# Substitutions in a nanobody against ZapA

The target is cell division protein ZapA from Nitrospirota.

Target sequence: MGSIEVDILGQKYTIKGDAPEDYIKKLAAFVDLKLKEVHSSSPSMAPLKAAILVSLNIADELHRLREEHEKAAKNIEEKAKVLTGLFD

Starting nanobody, numbered sequentially along the chain: EVQLVESGGGLVQPGGSLRLSCAASGFAFGLVRMSWVRQAPGKGLEWIGTIYLLGTTRYNPSLKSLVTISRDNSKNTLYLQMNSLRAEDTATYYCAAFVFEFDGDIVYAMYYWGQGTTVTVSS

This is the structural model for those sequences.
Amino acid sequence: MGSIEVDILGQKYTIKGDAPEDYIKKLAAFVDLKLKEVHSSSPSMAPLKAAILVSLNIADELHRLREEHEKAAKNIEEKAKVLTGLFD
Amino acid sequence: EVQLVESGGGLVQPGGSLRLSCAASGFAFGLVRMSWVRQAPGKGLEWIGTIYLLGTTRYNPSLKSLVTISRDNSKNTLYLQMNSLRAEDTATYYCAAFVFEFDGDIVYAMYYWGQGTTVTVSS
């Protein structure tokens, strides 16, 4: 079982598990960067509120990506129905 | 206070290229997804594309070959590069941002728009 130390908003956290170290560090660096961007624009904001803003923006992008995948799957299904209709 | 200011519009000849800028302030720029939208005279709004916090871009399929969206987080500036311009690209171009903001214990989720910059494609 591996042990990885990451820095997020100047605090050190230990992450233990079997996940690849470079992947975990990539996730931590991304989150840290976004939190620092909130801090730069709102220096007095409490860390919990900054984390909520970052979480809302990540969730927004995640749900937008899911919606795009659902549209793509529906378009493929509609194209398949048209091709099937041509053979009926 | 969230502010978006577009610039770089003007008169350009058909076949020409133009880069528009959107200077942003009042929010964590690199956290926020941003879009370009245009409105030709007498027409409705047309979505051009969106850049997301991960840097992924999505474009209106009818415009995809003509435009590129990028941003410079160090300058809080969004860009729209337009190539091979035609008369039909004459429009007012707007940038927009979807911003979450705390005010006390309330979170506001608001779209903000700039005032627009006008591009005229004419001989």
């Amino acid at each position: 079982m591996g042990s990885i130390e990451v820095d997020i908003l100047g605090q050190k956290y230990t992450i233990k598990g079997d996940a690849p170290e470079d992947y975990i560090k990539k996730l931590a660096a991304f989150v840290d960067l976004k939190l620092k961007e909130v801090h730069s624009s709102s220096p007095s904001m409490a860390p919990l509120k900054a984390a909520i803003l970052v979480s809302l923006n990540i969730a927004d992008e995640l749900h937008r990506l899911r919606e795009e995948h659902e549209k793509a799957a529906k378009n493929i299904e509609e194209k398949a129905k048209v091709l099937t209709g041509l053979f009926d | 206070e969230v502010q978006l200011v577009e610039s770089g519009g003007g008169l350009v000849q058909p076949g020409g290229s133009l880069r528009l800028s959107c200077a942003a302030s009042g929010f964590a720029f690199g956290l926020v997804r941003m879009s370009w939208v245009r409105q030709a005279p007498g027409k409705g709004l047309e979505w051009i594309g969106t850049i997301y916090l991960l840097g992924t871009t999505r474009y209106n399929p009818s415009l995809k070959s003509l435009v590129t969206i990028s941003r410079d987080n160090s300058k809080n500036t969004l860009y729209l590069q337009m190539n091979s311009l035609r008369a039909e690209d004459t429009a007012t171009y707007y940038c927009a941002a979807f911003v979450f903001e705390f005010d006390g214990d309330i979170v506001y989720a608001m779209y903000y728009w700039g005032q627009g910059t006008t591009v005229t494609v004419s001989s």

All structures and outcomes here are computed, not measured, with each effect judged by comparing predicted interfaces.

1. Problem: What does A28Q/F102M do to the starting design, our first incumbent? Solution: The mutant ranks lower and is dropped. Binder Ala28 originally touches target Glu37 and Val38, and binder Phe102 meets target Lys49, Ile52 and Leu53. The mutant cannot be placed reliably, so its contacts offer no explanation.

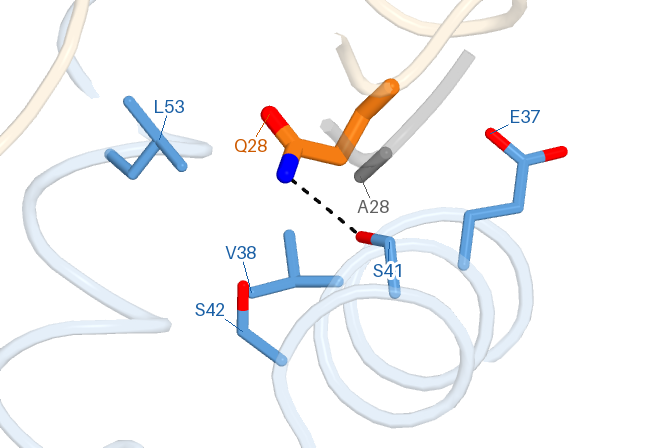
A28Q near target Glu37 and Val38, with the old side chain gray, the new one orange and target residues blue. Throughout, dashed lines are the polar contacts of just the one model drawn; the text counts only contacts that most of the models share.

2. Problem: How does A28S/L31N fare? Solution: Predicted binding is essentially unchanged, and the incumbent stays. The new side chains hydrogen-bond to the target backbone at Lys34, Glu37 and Val38, but binder position 31 stops packing against target Val54 and Asn57. Polar gains may just offset lost packing.

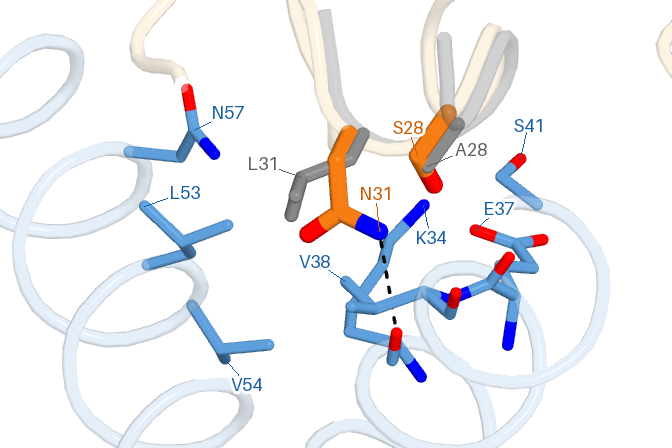
A28S/L31N beside target Lys34, Glu37, Val38 and Asn57.

3. Problem: What follows from L54S/T56R in CDR2? Solution: The modelled interaction gets stronger, making this the incumbent. Binder Ser54 trades leucine's packing on target Phe30 and Glu61 for a side-chain hydrogen bond to that glutamate. Binder Arg56 forms a salt bridge with target Glu68, where threonine had no steady partner. Both plausibly suit this acidic stretch of helix.

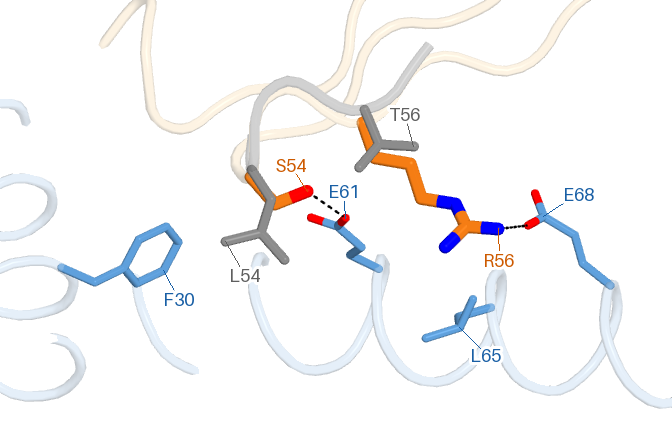
L54S/T56R with target Phe30, Glu61, Leu65 and Glu68.

4. Problem: And Y52K/F100T? Solution: This pair is expected to reduce affinity and is discarded. Binder Lys52 pairs with target Glu68 but loses tyrosine's contact with target Arg64. Binder Thr100 swaps packing on target Leu56 and Asn57 for a hydrogen bond to the latter. The pose shifts, and binder Arg56 loses its salt bridge.

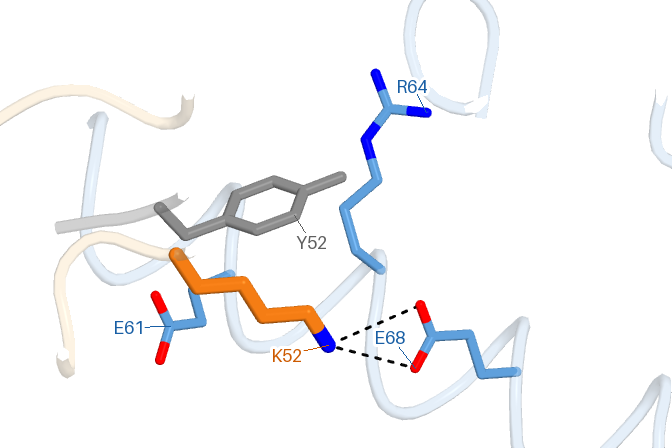
Y52K among target Glu61, Arg64 and Glu68.

5. Problem: Where does L31Y/S54T/R56H rank? Solution: Lower than the incumbent, which stays. Binder Tyr31 exchanges target Val54 for Val38, and binder Thr54 keeps serine's hydrogen bonds. Binder His56 only grazes the target, so losing the bridge to target Glu68 is one likely cost.

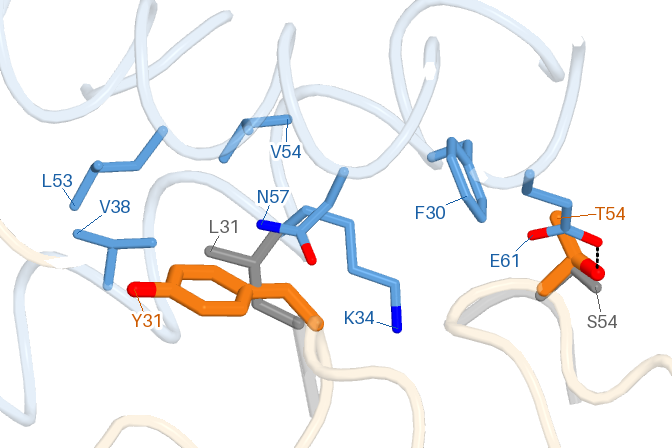
L31Y and S54T near target Phe30, Lys34, Val38 and Glu61.

6. Problem: What happens with L31V/V32S/F102W? Solution: The mutant is predicted to stabilize the complex and becomes the incumbent. Binder Trp102 keeps phenylalanine's partners, reaches target Met45 and hydrogen-bonds to the target's Lys49 backbone, using a ring NH that phenylalanine lacks. Binder Val31 trades target Leu53 and Val54 for Val38, while binder position 32 remains peripheral. Tryptophan is an appealing explanation, but its effect is not isolated.

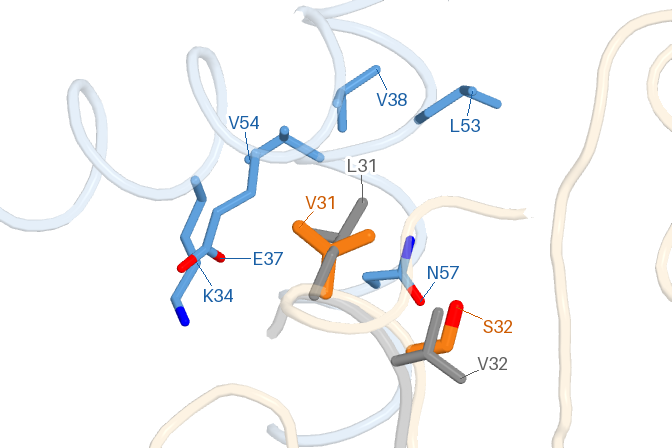
L31V and V32S beside target Lys34, Val38 and Asn57.

7. Problem: What is the effect of F27S/Y52H? Solution: The ranking hardly moves, so neither substitution is kept. Binder position 27 only brushes target Ser41 either way. Binder His52 lies against target Glu61 and Arg64 as tyrosine does, suggesting that this smaller ring can serve.

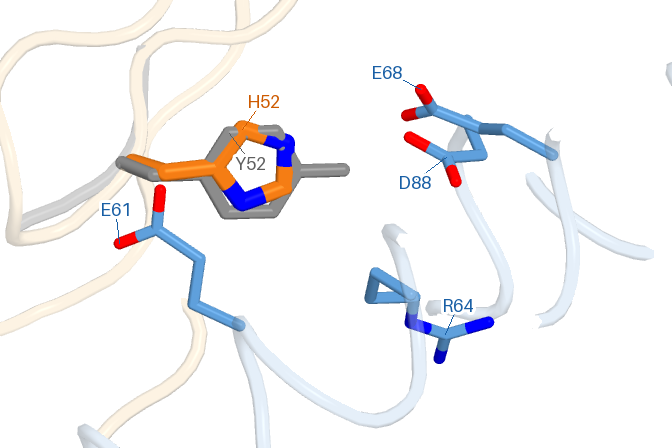
Y52H near target Glu61 and Arg64, with the old binder laid onto the new pose.

8. Problem: How does G30I/L53I compare? Solution: By the model it is far less likely to bind, and it is rejected. Binder Ile30 adds packing on target Leu33, Lys34 and Glu37, while binder Ile53 stops packing on target Lys34 and Glu61. Isoleucine branches close to the backbone and may fit either loop poorly.

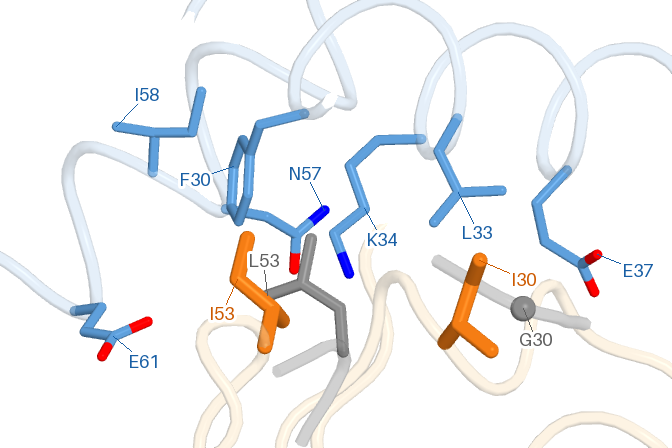
G30I/L53I among target Phe30, Leu33, Lys34, Glu37 and Glu61.

9. Problem: What about R58N/D103E? Solution: It is expected to enhance affinity and takes over as incumbent. Binder Asn58 replaces a salt bridge to target Glu68 with a hydrogen bond, and binder Arg56 now bridges target Glu61 as well. Removing a neighboring positive charge perhaps lets that arginine settle between the glutamates. Binder position 103 has no lasting contact before or after.

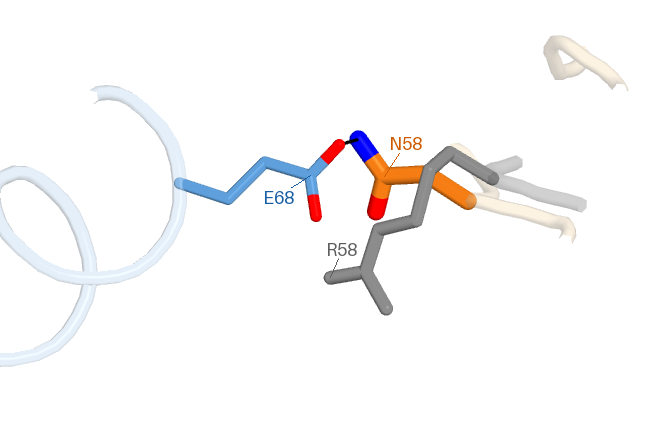
R58N beside target Glu68.

10. Problem: What does R56N/W102F change? Solution: The modelled interaction gets weaker, and the incumbent stands. Binder Asn56 loses the salt bridges to target Glu61 and Glu68. Binder Phe102 gives up target Met45 and the hydrogen bond to target Lys49. Either loss could be responsible.

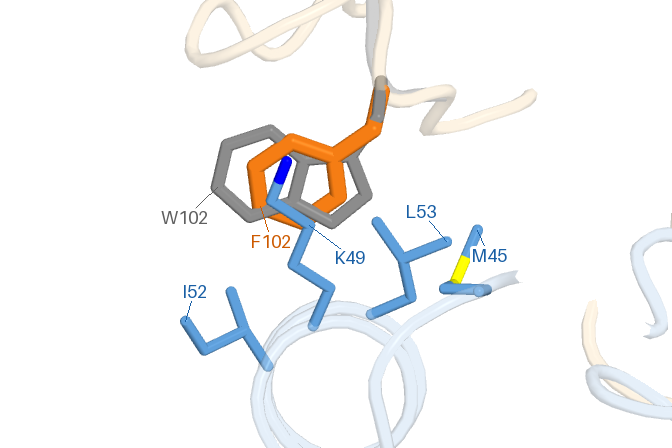
W102F with target Met45, Lys49, Ile52 and Leu53.

11. Problem: Where does S54F/R56T/W102F land? Solution: It ranks far lower and is set aside. Binder Phe102 repeats those losses, and binder Thr56 offers a hydrogen bond in place of salt bridges. Binder Phe54 reaches target Ile58 but has no hydroxyl for target Glu61, which may compound the damage.

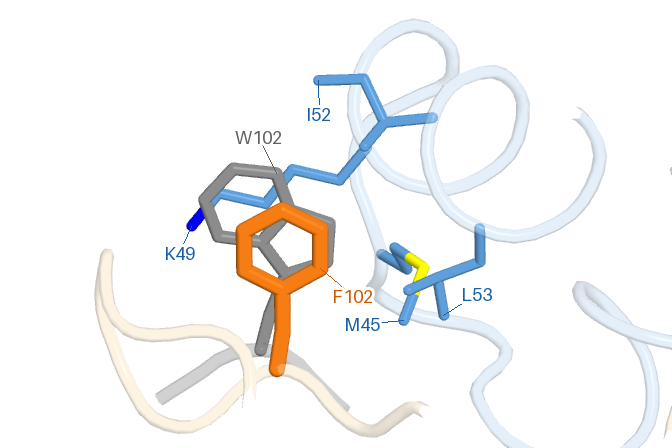
W102F in this mutant, near target Met45, Lys49, Ile52 and Leu53.

12. Problem: How about V31T/Y52D/W102L? Solution: The trio is predicted to destabilize the complex greatly and is dropped. Binder Asp52 pairs with target Arg64 but probably repels target Asp60 and Glu61. Binder Thr31 retains only target Lys34, and binder Leu102 loses target Met45, Ile52 and the backbone hydrogen bond.

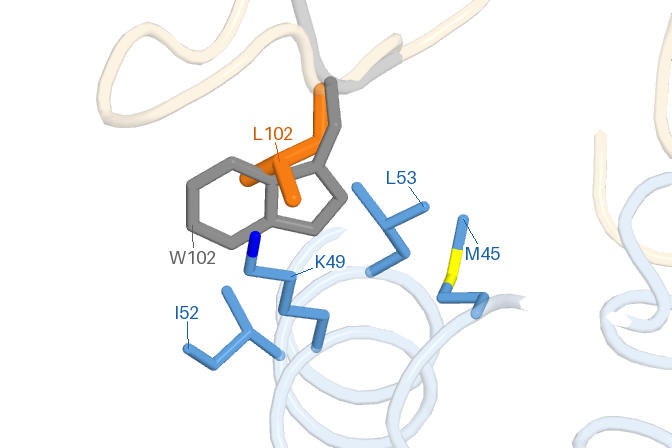
W102L beside target Met45, Lys49, Ile52 and Leu53.

13. Problem: What comes of L53V/S54L? Solution: Predicted affinity falls sharply, leaving the incumbent in place. The shorter binder Val53 no longer packs against target Phe30, Ile58 or Glu61. Binder Leu54 keeps the backbone hydrogen bond to that glutamate but cannot make serine's side-chain one.

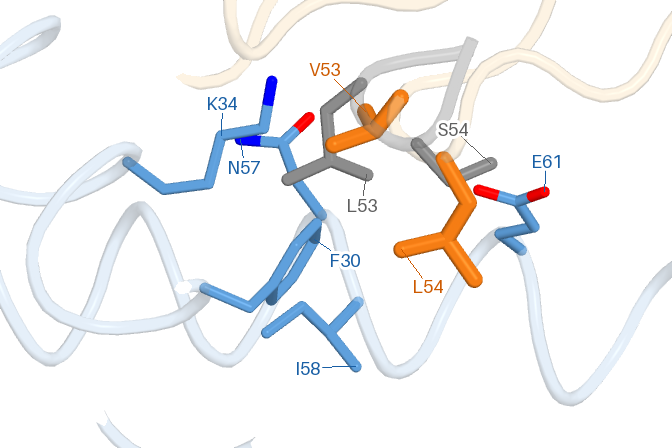
L53V/S54L with target Phe30, Ile58 and Glu61.

14. Problem: How does A28W/Y52N perform? Solution: It ranks far below the incumbent and is discarded. Binder Trp28 extends beyond target Val38 to Ser42, Met45 and Leu53, possibly competing with binder Trp102, which loses that methionine. Binder Asn52 lacks tyrosine's contact with target Arg64.

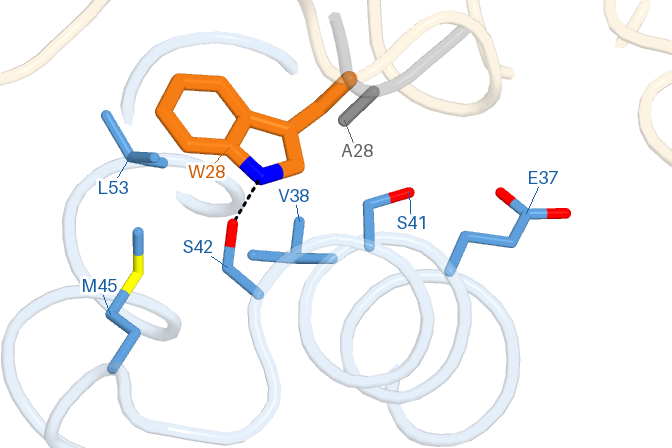
A28W among target Val38, Ser42, Met45 and Leu53.

15. Problem: What does R33Y/W102D bring? Solution: Binding becomes much less likely, by the model, so the incumbent remains. Binder Tyr33 hydrogen-bonds to target Arg64, removing a like-charge pairing but also the salt bridge to target Asp60. Binder Asp102 bridges to target Lys49 while losing target Ile52 and Leu53. The new bonds apparently cannot compensate.

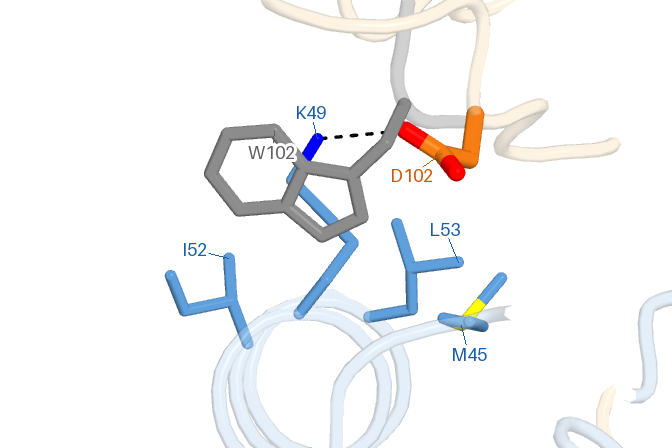
W102D near target Met45, Lys49, Ile52 and Leu53.

16. Problem: And Y52W/L53Y? Solution: The modelled interaction gets much weaker, and neither substitution is kept. Binder Trp52 retains tyrosine's partners, binder Tyr53 loses target Glu61, and binder Asn58 stops packing on target Glu68. These modest changes do not explain so large a drop.

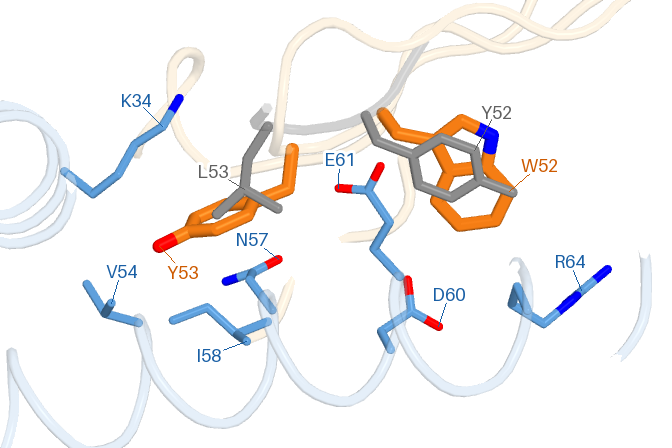
Y52W/L53Y beside target Lys34, Asn57, Glu61 and Arg64.

17. Problem: What results from S54I/W102E? Solution: It is expected to reduce affinity substantially and is rejected. Binder Ile54 forfeits the side-chain hydrogen bond to target Glu61. Binder Glu102 pairs with target Lys49 but leaves target Met45, Ile52 and Leu53, a hydrophobic patch probably ill suited to a charge.

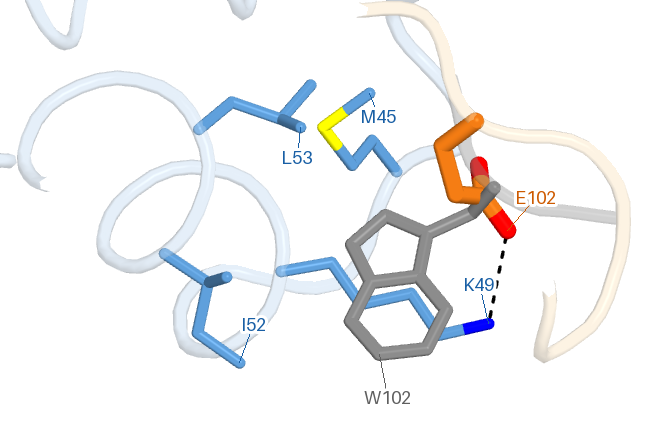
W102E with target Met45, Lys49, Ile52 and Leu53.

18. Problem: How does L53F/R56K turn out? Solution: The mutant ranks lower, and the incumbent holds. Binder Phe53 swaps packing on target Glu61 for a backbone hydrogen bond. Binder Lys56 still touches target Leu65 but bridges neither glutamate, hinting that arginine's broad, forked tip matters beyond its charge.

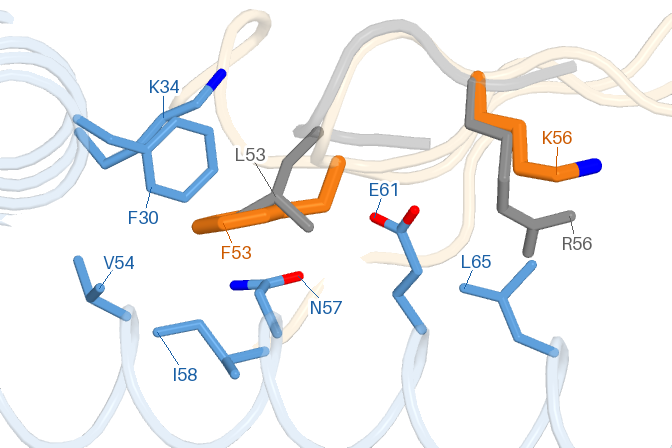
L53F/R56K among target Phe30, Ile58, Glu61 and Leu65.

The best design is mutant 9, which carries L31V/V32S/L54S/T56R/R58N/F102W/D103E. It ranks far above the start, and its predicted interface is moderately confident.

Final sequence: EVQLVESGGGLVQPGGSLRLSCAASGFAFGVSRMSWVRQAPGKGLEWIGTIYLSGRTNYNPSLKSLVTISRDNSKNTLYLQMNSLRAEDTATYYCAAFVFEWEGDIVYAMYYWGQGTTVTVSS

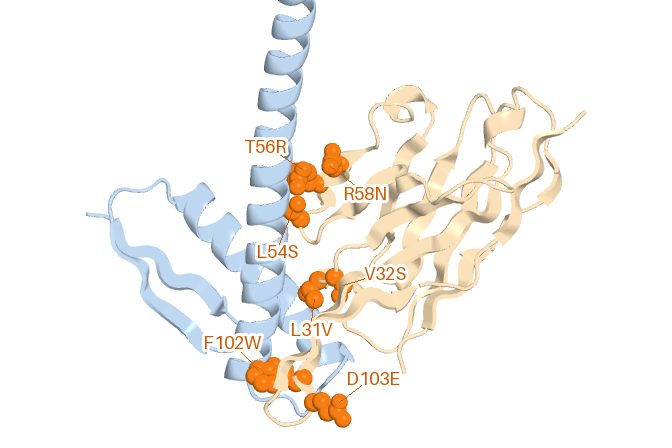
The final complex, with the target pale blue, the binder pale orange and side chains that differ from the start as orange spheres.

What does ZapA want from a binder? Substitutions always came in groups, so preferences at single positions are inferences. Along the target's acidic stretch, the predictions favor arginines and small hydrogen-bond donors: binder Arg33 for target Asp60, and binder Ser54, Arg56 and Asn58 for target Glu61 and Glu68.

Elsewhere they favor well-fitted packing. Binder Trp102 covers target Met45, Lys49, Ile52 and Leu53, binder Leu53 fits against target Phe30 and Ile58, and binder Phe100 rests on target Leu56 and Asn57. A medium-sized ring, tyrosine or perhaps histidine, suits binder position 52, while small residues suit binder positions 28, 30 and 31.

In the binder, the predictions argue against acids at 52 or 102, bulky hydrophobic residues at 54, and replacing Leu53 or Arg56, even with close chemical relatives.